Designing a minibinder against an Oscillospiraceae protein-tyrosine-phosphatase

The target is a protein-tyrosine-phosphatase from Oscillospiraceae, or possibly one domain of it, and the binder is a 71-residue miniprotein.

Target sequence: MCHGNICRSPMAATLMRVMAEAAGWGDSLWVDSCGVSGEEEGNPMDKRAIAVLLAHGIRPAKHEARRFSRSDYALYDDILCMEERNRRGLLRLTDGDPQGKIRLLLDYTEDPHDIEDPWYTGDFEKAYREIREGCTGYLRQFRLK

Starting binder: MLIKLNLIDVTVEVDGRRYNVRVFRPPPGMRYSYEYLRRRLRRALPDLDEETAERILDAVIEVLEEEDRRR

The two are predicted to dock like this:
């Protein structure tokens, strides 16, 4: 989850799908993304996010930005945010996350912190690396060794 | 991002009470993470004291290990 669903969250969903498939878990997880805001509704992934994925050998599927809905809360088991501001927005939209589904993506790493919005920083490579680290940590949680 | 997991229901009895916990069903041959199962349990049953929670966790692990042996 990120703000507009055109940079961080669609990149994260793309990475998670690729990593899960490579690990042999393609039938065990279903991954999608959305934004806290609807301001980019219907828009494709940001070209710079696509470019960094391609530079790492990853071809993203077609993406259309959409806003988080209460039906998403019911359907999905884990809701992973890029930064604390996203989490606070989702807490408001879900009346306090009564089922405990919302966490930061980097909470699954040894160094939890926000993944800064590359739309403002310009650093899509840093966002990619942090997202990859978080996805790695998330998948590792299911293994003992 | 939004993640839906292939979950299974595990029912255990501890101290005369029945508990049901939904946990991730990994591919065959993969071992369960104790840390993951503890987080799942606390998410599902947040009001349990630590001692009862650990007893439930041990019971859940035993059920899951028995089922894995049968696969």
């Amino acid at each position: 989850m990120c703000h507009g669903n055109i940079c961080r969250s669609p990149m994260a969903a793309t990475l998670m799908r690729v990593m899960a498939e490579a690990a042999g878990w393609g039938d065990s997880l279903w991954v999608d993304s959305c934004g806290v805001s609807g301001e980019e509704e219907g828009n494709p992934m940001d070209k710079r996010a696509i470019a960094v994925l391609l530079a790492h050998g990853i071809r993203p599927a077609k993406h259309e930005a959409r806003r988080f809905s209460r039906s998403d809360y019911a359907l999905y088991d884990d809701i992973l945010c890029m930064e604390e501001r996203n989490r606070r927005g989702l807490l408001r939209l879900t009346d306090g996350d009564p089922q405990g589904k919302i966490r930061l993506l980097l909470d699954y790493t040894e160094d939890p912190h926000d993944i800064e919005d590359p739309w403002y920083t310009g650093d899509f490579e840093k966002a990619y690396r942090e997202i990859r680290e978080g996805c790695t940590g998330y998948l590792r949680q299911f293994r003992l060794k | 991002m939004l993640i839906k997991l292939n979950l299974i229901d595990v029912t255990v009895e501890v101290d005369g009470r029945r508990y049901n916990v939904r946990v991730f069903r990994p591919p065959p041959g993969m071992r369960y993470s104790y840390e993951y199962l503890r987080r799942r349990l606390r998410r599902a049953l947040p009001d349990l004291d630590e001692e009862t929670a650990e007893r439930i966790l041990d019971a859940v692990i035993e059920v899951l290990e028995e089922e894995d042996r049968r696969r």

The site takes in the target's strands at L29–D32 and D77–L80, helical residues such as A12, A13, M16 and Y138, the loop around W25, and the C-terminal stretch from Q141 to L144. The binder's first strand lies between those target strands, hydrogen-bonding to both backbones, while a loop and its first helix face the target's C-terminus. Nothing here is measured in a laboratory: every structure and every outcome is computed. Substitutions are always in the binder, and each step is compared with the baseline, the best design so far.

1. R39V and R40Q remove charges from the binder's first helix. R39 hydrogen-bonds to target Q141 but sits near the like-charged target R103, and R40 only grazes target D77. The prediction flags the pair as a possible no-op for affinity, so the baseline stands. Neither new residue holds a steady contact. Losing a hydrogen bond may be offset by relieving a repulsion.

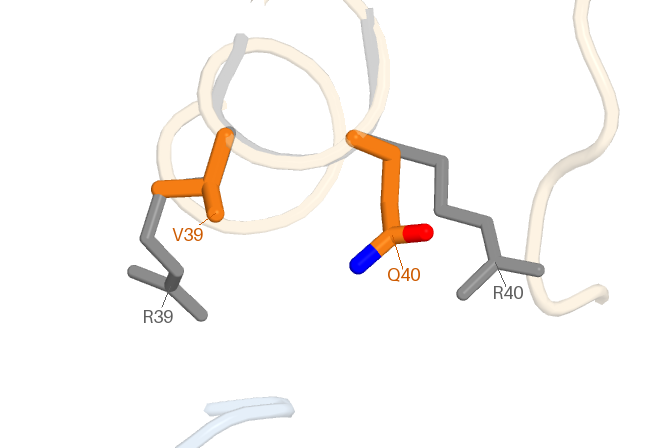
R39V and R40Q, with the old binder laid onto the new pose, old side chains gray and new ones orange; no target residue (blue in close-ups) is near enough to be drawn. These views use one predicted model apiece and draw its polar contacts as dashes; the text goes by what most predictions agree on, which may be fewer bonds.

2. F24L and R31H change a third-strand residue that rests against target S28, L29 and F142, and a loop residue lying on target L144. The modelled outcome leaves the complex about as stable as before, and neither is kept. L24 still reaches S28 and F142, while H31 only brushes L144. A smaller hydrophobic residue apparently suffices at position 24.

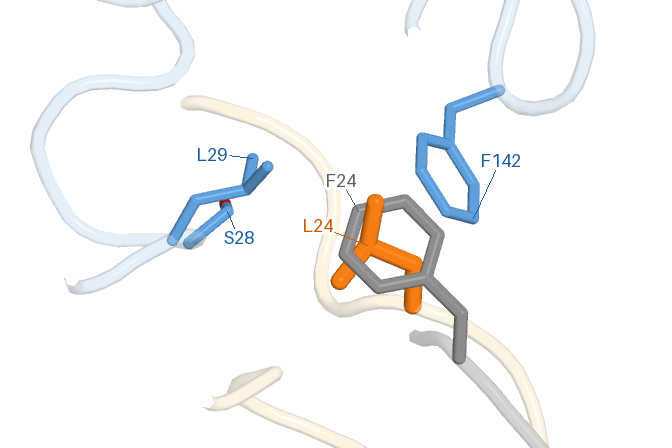
F24L beside target S28, L29 and F142.

3. M1I, L2V and I3P rewrite the start of the first strand. Binder M1 sits among target A12, A13, M16, V31, L80 and L105; L2 contacts a patch including target F68, Y76 and I79; and I3 touches target L80 and Y138 while pairing with the D77–D78 backbone. The variant's predicted affinity decreases, and it is dropped. It has no reliable placement on the target. Proline lacks the amide hydrogen used in strand pairing, making I3P a plausible but unproven culprit.

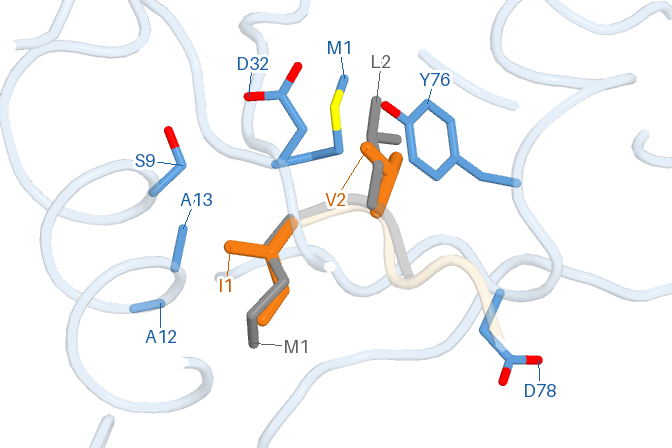
M1I and L2V amid target residues including A12, A13, D32 and Y76.

4. L2I, P26L and M30E come next. Binder L2 occupies the target's F68/Y76/I79 patch, while in the loop P26 has no lasting contact and M30 leans on target W25 and R143. Adding these should make binding much tighter, by the prediction, and all three enter the baseline. I2 keeps the leucine's contacts, L26 now reaches target W25, F142 and R143, and E30 forms a salt bridge with R143. Covering aromatic surface and pairing a charge could both help, though this step cannot separate them.

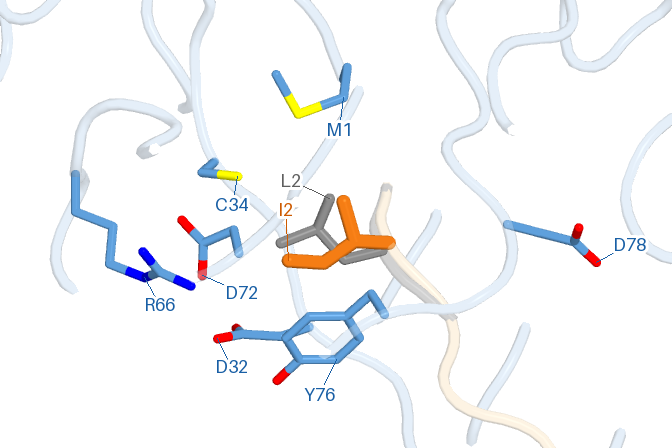
L2I with nearby target residues including D32, C34, D72 and Y76.

5. I3R, K4Q and Y36K alter both strand and helix. Binder I3 sits against target M16, L29, L80 and Y138, K4 against target W30, L75 and Y76, and Y36 against target Q141 and F142. The computed flag is a possible large affinity loss, and the baseline stays. No dependable complex emerges. Forcing arginine into the hydrophobic surroundings of position 3 could be costly, but the other substitutions may contribute.

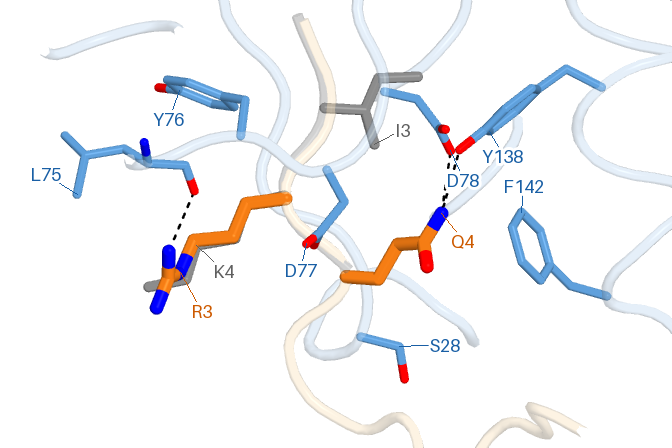
I3R and K4Q near target residues including Y76, D77, D78 and Y138.

6. M1V shortens the binder side chain in the target's A12/A13/M16 pocket, and L26P restores proline where leucine touches target W25, F142 and R143. Together they are predicted to destabilize the complex greatly, and are discarded. V1 retains A12, A13 and its backbone bond to target L80, but loses the rest of the pocket. P26 hardly reaches F142, and binder R31 and S33 lose their backbone bonds to target L144 and F142. Either site could be responsible.

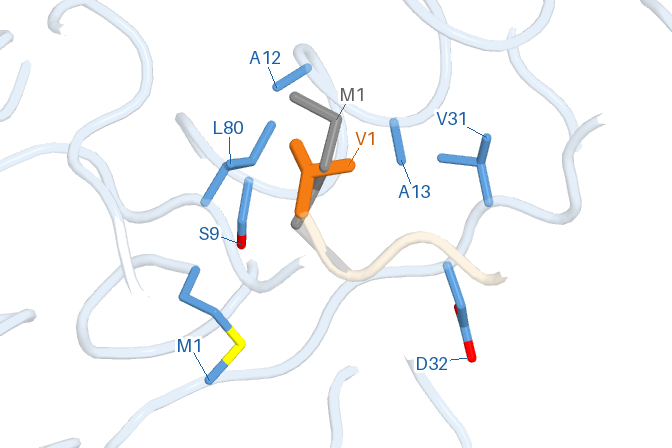
M1V among target residues including A12, A13, V31 and L80.

7. M1V returns with R43N. Binder M1 fills its pocket, and R43, in the first helix, makes a salt bridge with target D78 and bonds to the backbone of target D77, Q99 and G100. The variant's predicted affinity is maintained, and the baseline is retained. V1 again makes fewer contacts, and N43 merely skims target R103. Both losses seem affordable, which points to L26P as the trouble in step 6.

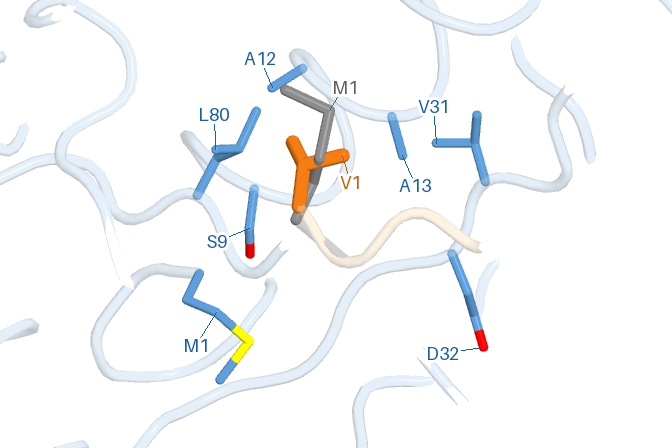
M1V facing target A12, A13, V31 and L80.

8. L5D and F24L change binder residues that share target L29 and F142; L5 also touches target D77 and bonds to it through the backbone. Adding them is expected to make binding much weaker, so neither is adopted. L24 preserves the phenylalanine's contacts, whereas D5 gives up L29 and F142 and sits near the acidic target D77 and D78. With F24L tolerated in step 2, charge repulsion and lost hydrophobic contact at position 5 are the likely causes.

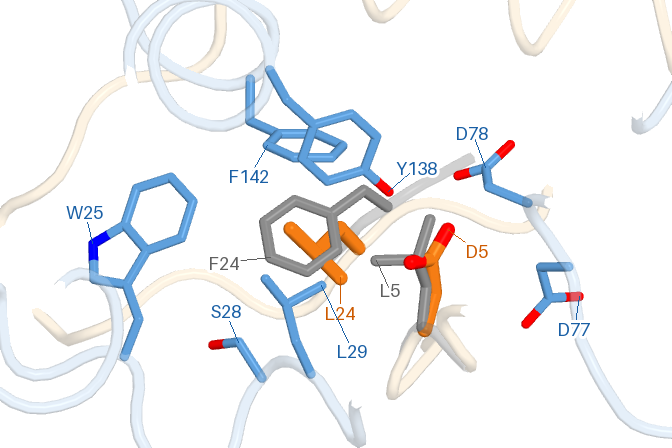
L5D and F24L near target residues including L29, D77, D78 and F142.

9. M1V is paired with D68E. Binder M1 is the pocket residue, and D68, in the second helix, makes no persistent target contact. The prediction flags little or no change in affinity, and the baseline holds. E68 also stays clear of the target, and V1 keeps A12, A13 and the L80 backbone bond. Filling the whole pocket appears unnecessary.

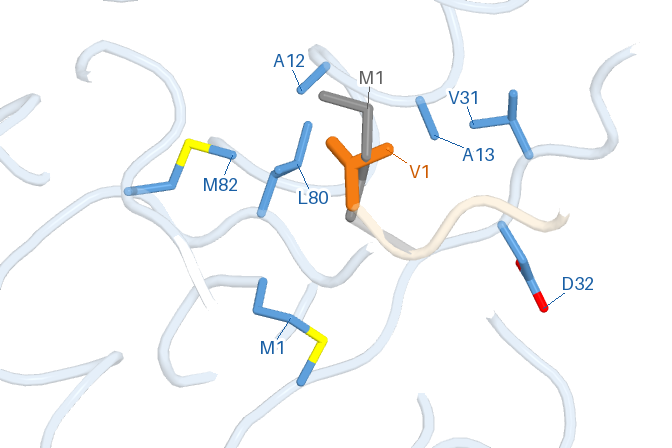
M1V with target residues including A12, A13, L80 and M82.

10. M1L and R31V alter the binder's pocket residue and the arginine that both touches target L144 and pairs with its backbone. The modelled complex is essentially unchanged in stability, and the pair is not kept. L1 contacts target A12, A13 and L80, and V31 preserves both interactions with L144. Position 31 does not seem to need its charge.

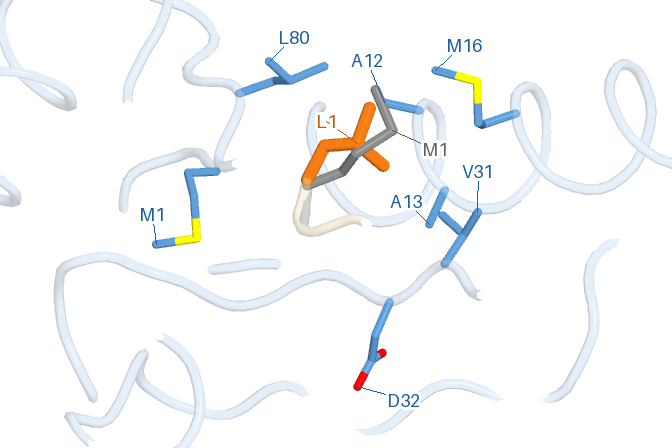
M1L among target residues including A12, A13, M16 and L80.

11. K4H and E30D replace the binder lysine lying across target W30, L75 and Y76 and the glutamate paired with target R143. Predicted affinity holds steady, as does the baseline. H4 stays against W30 and Y76 and adds hydrogen bonds to target D77 and the L75 backbone, while D30 keeps the salt bridge. These replacements probably do the same jobs as the originals.

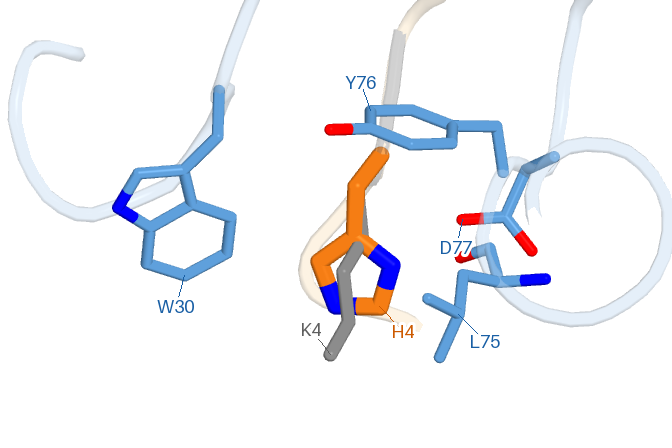
K4H beside target W30, L75, Y76 and D77.

12. I3R, K4R and R31V affect binder I3 in its hydrophobic niche by target L80 and Y138, K4 on target W30 and Y76, and R31 on target L144. By the prediction, adding them should make binding far weaker, and they are set aside. The binder again finds no credible position. R31V was tolerated and K4R conserves charge, so suspicion falls on I3R, shared with step 5.

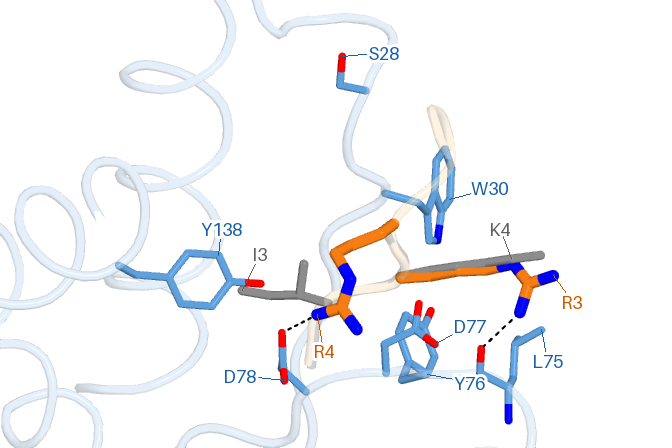
I3R and K4R near target residues including W30, Y76, D78 and Y138.

13. I2Q and R43K change the binder isoleucine on the target's F68/Y76/I79 patch and the arginine bridging to target D78. The computed flag is a possible no-op, leaving the baseline in place. Q2 loses F68 and I79 but keeps Y76 and its backbone bond to target D32. K43 loses the salt bridge but still bonds to the target's Q99–G100 backbone. At position 2, strand pairing may matter more than hydrophobic bulk.

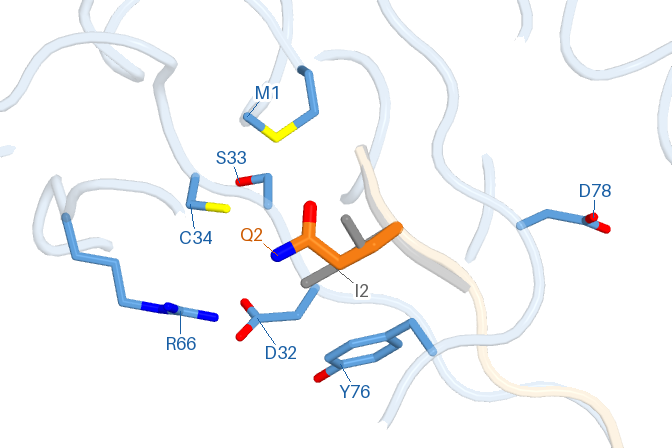
I2Q with target residues including D32, S33, C34 and Y76.

14. M1L, K4R and R43M revisit binder residues that contact the target's A12/A13/M16 pocket, W30 and Y76, and D78, respectively. The predicted outcome is a complex of similar stability, and nothing is carried forward. L1 stays in the pocket, R4 lies on W30 and Y76, and M43 makes only glancing contacts. The tolerance of K4R further implicates I3R in step 12.

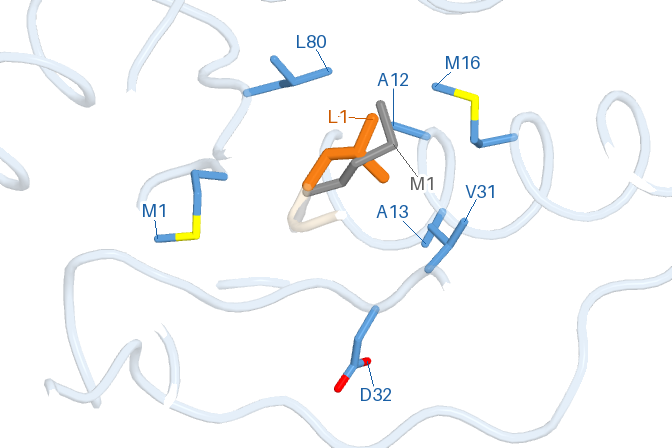
M1L next to target A12, A13, M16, V31 and L80.

15. I2L, L7K and Y36R alter binder I2 on the target's F68/Y76/I79 patch, second-strand L7 against target D77, and Y36 against target Q141 and F142. The variant's predicted affinity decreases sharply, and it is dropped. L2 reproduces the isoleucine's contacts, but K7 and R36 lose hold of the target, and the binder loop's backbone bonds to F142 and L144 disappear. The new positive residues are the likelier cause, though neither is isolated.

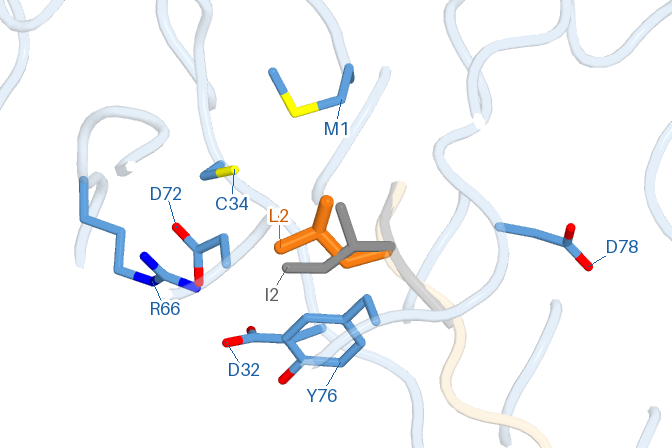
I2L amid target residues including D32, C34, D72 and Y76.

16. F24L, E30Y and Y36F change binder residues around the target's C-terminus: F24 and Y36 both touch target F142, and E30 pairs with target R143. Adding them is predicted to make binding much weaker, so the baseline stays. L24 keeps F142, and F36 keeps the tyrosine's contacts. Y30 trades the salt bridge for target A23, W25 and L144, and binder R31 loses its backbone bond to L144. Removing the acid is a reasonable suspect, although the missing Y36 hydroxyl could also matter.

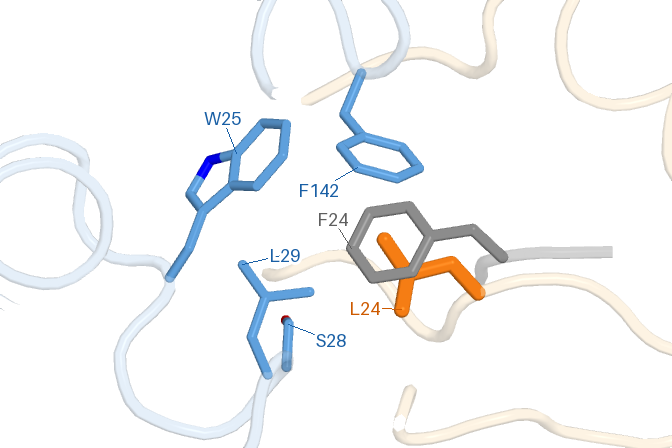
F24L beside target W25, S28, L29 and F142.

17. F24I and P28K replace the binder phenylalanine against target W25, S28, L29 and F142, and a loop proline with no stable target contact. The prediction flags a possible affinity gain, and both join the baseline. I24 touches only S28 and F142, and K28 makes no steady contact. Hydrogen bonds appear from binder N6, R25 and E30 to target D27, S28 and W25, respectively. The loop may settle better, but some of these bonds also arose in poorer variants, so the contacts do not fully explain the gain.

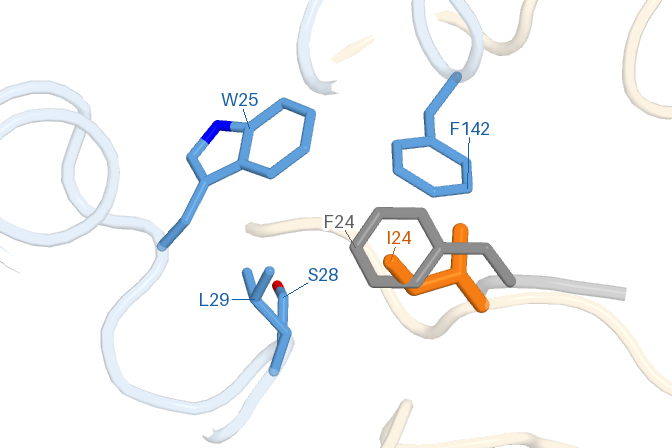
F24I near target W25, S28, L29 and F142.

18. L5Q, R31F and Y36S alter binder L5 against target D77 and F142, R31 on target L144, and Y36 on F142. They are predicted to destabilize the complex greatly, and are not kept. Q5 gains hydrogen bonds to target D78 and Y138, and S36 to the target Q141 backbone, but both abandon F142. F31 loses the L144 backbone bond, and binder E30 loses its salt bridge. The new polar contacts probably cannot replace the lost grip on the target's C-terminus.

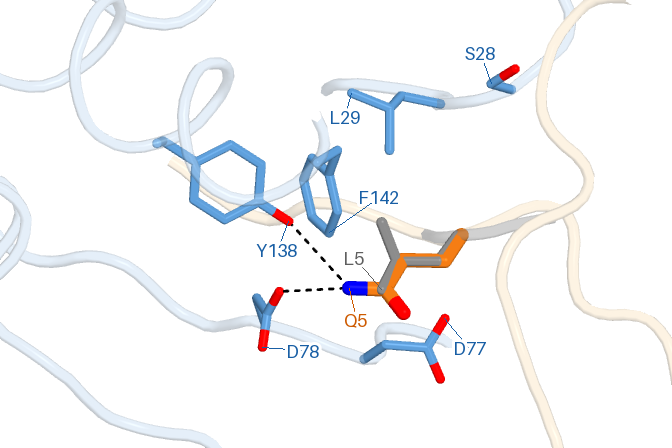
L5Q among target residues including L29, D77, D78, Y138 and F142.

The best design is the one from step 17, carrying L2I, F24I, P26L, P28K and M30E. Its modelled interface is confident, and it is predicted to bind far better than the start.

Final binder: MIIKLNLIDVTVEVDGRRYNVRVIRLPKGERYSYEYLRRRLRRALPDLDEETAERILDAVIEVLEEEDRRR

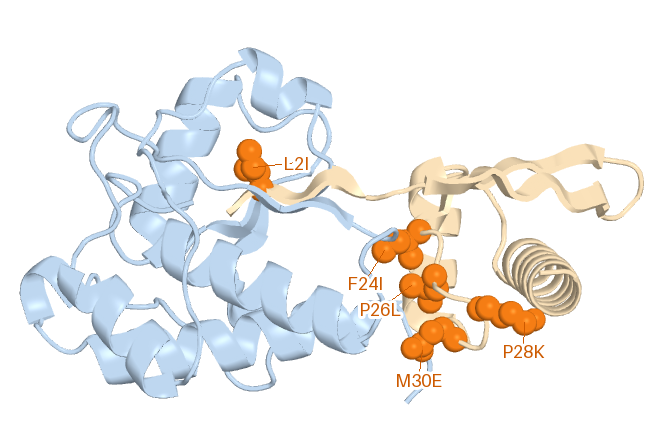
The whole final complex, with the target pale blue, the binder pale orange and side chains that differ from the start as orange spheres.

For this target, the predictions favor a binder whose first strand stays paired with the target's sheet, with isoleucine at position 3 against target L80 and Y138 and leucine at position 5 against target F142. Position 1 accepts methionine, leucine or valine, position 2 leucine, isoleucine or even glutamine, and position 4 lysine, arginine or histidine.

They also favor a firm hold on the target's C-terminus: a hydrophobic residue at binder position 24, best as isoleucine alongside K28; leucine at 26 across target W25 and F142; an acid at 30 for target R143; and loop backbone bonds to target F142 and L144. Tyrosine is the safest choice at 36, since every variant replacing it fares worse, though always with other substitutions. The binder's arginines at 39, 40 and 43 appear dispensable. The things to avoid, as far as these combined substitutions show, are proline or arginine at 3, acidic or polar residues at 5, and proline at 26.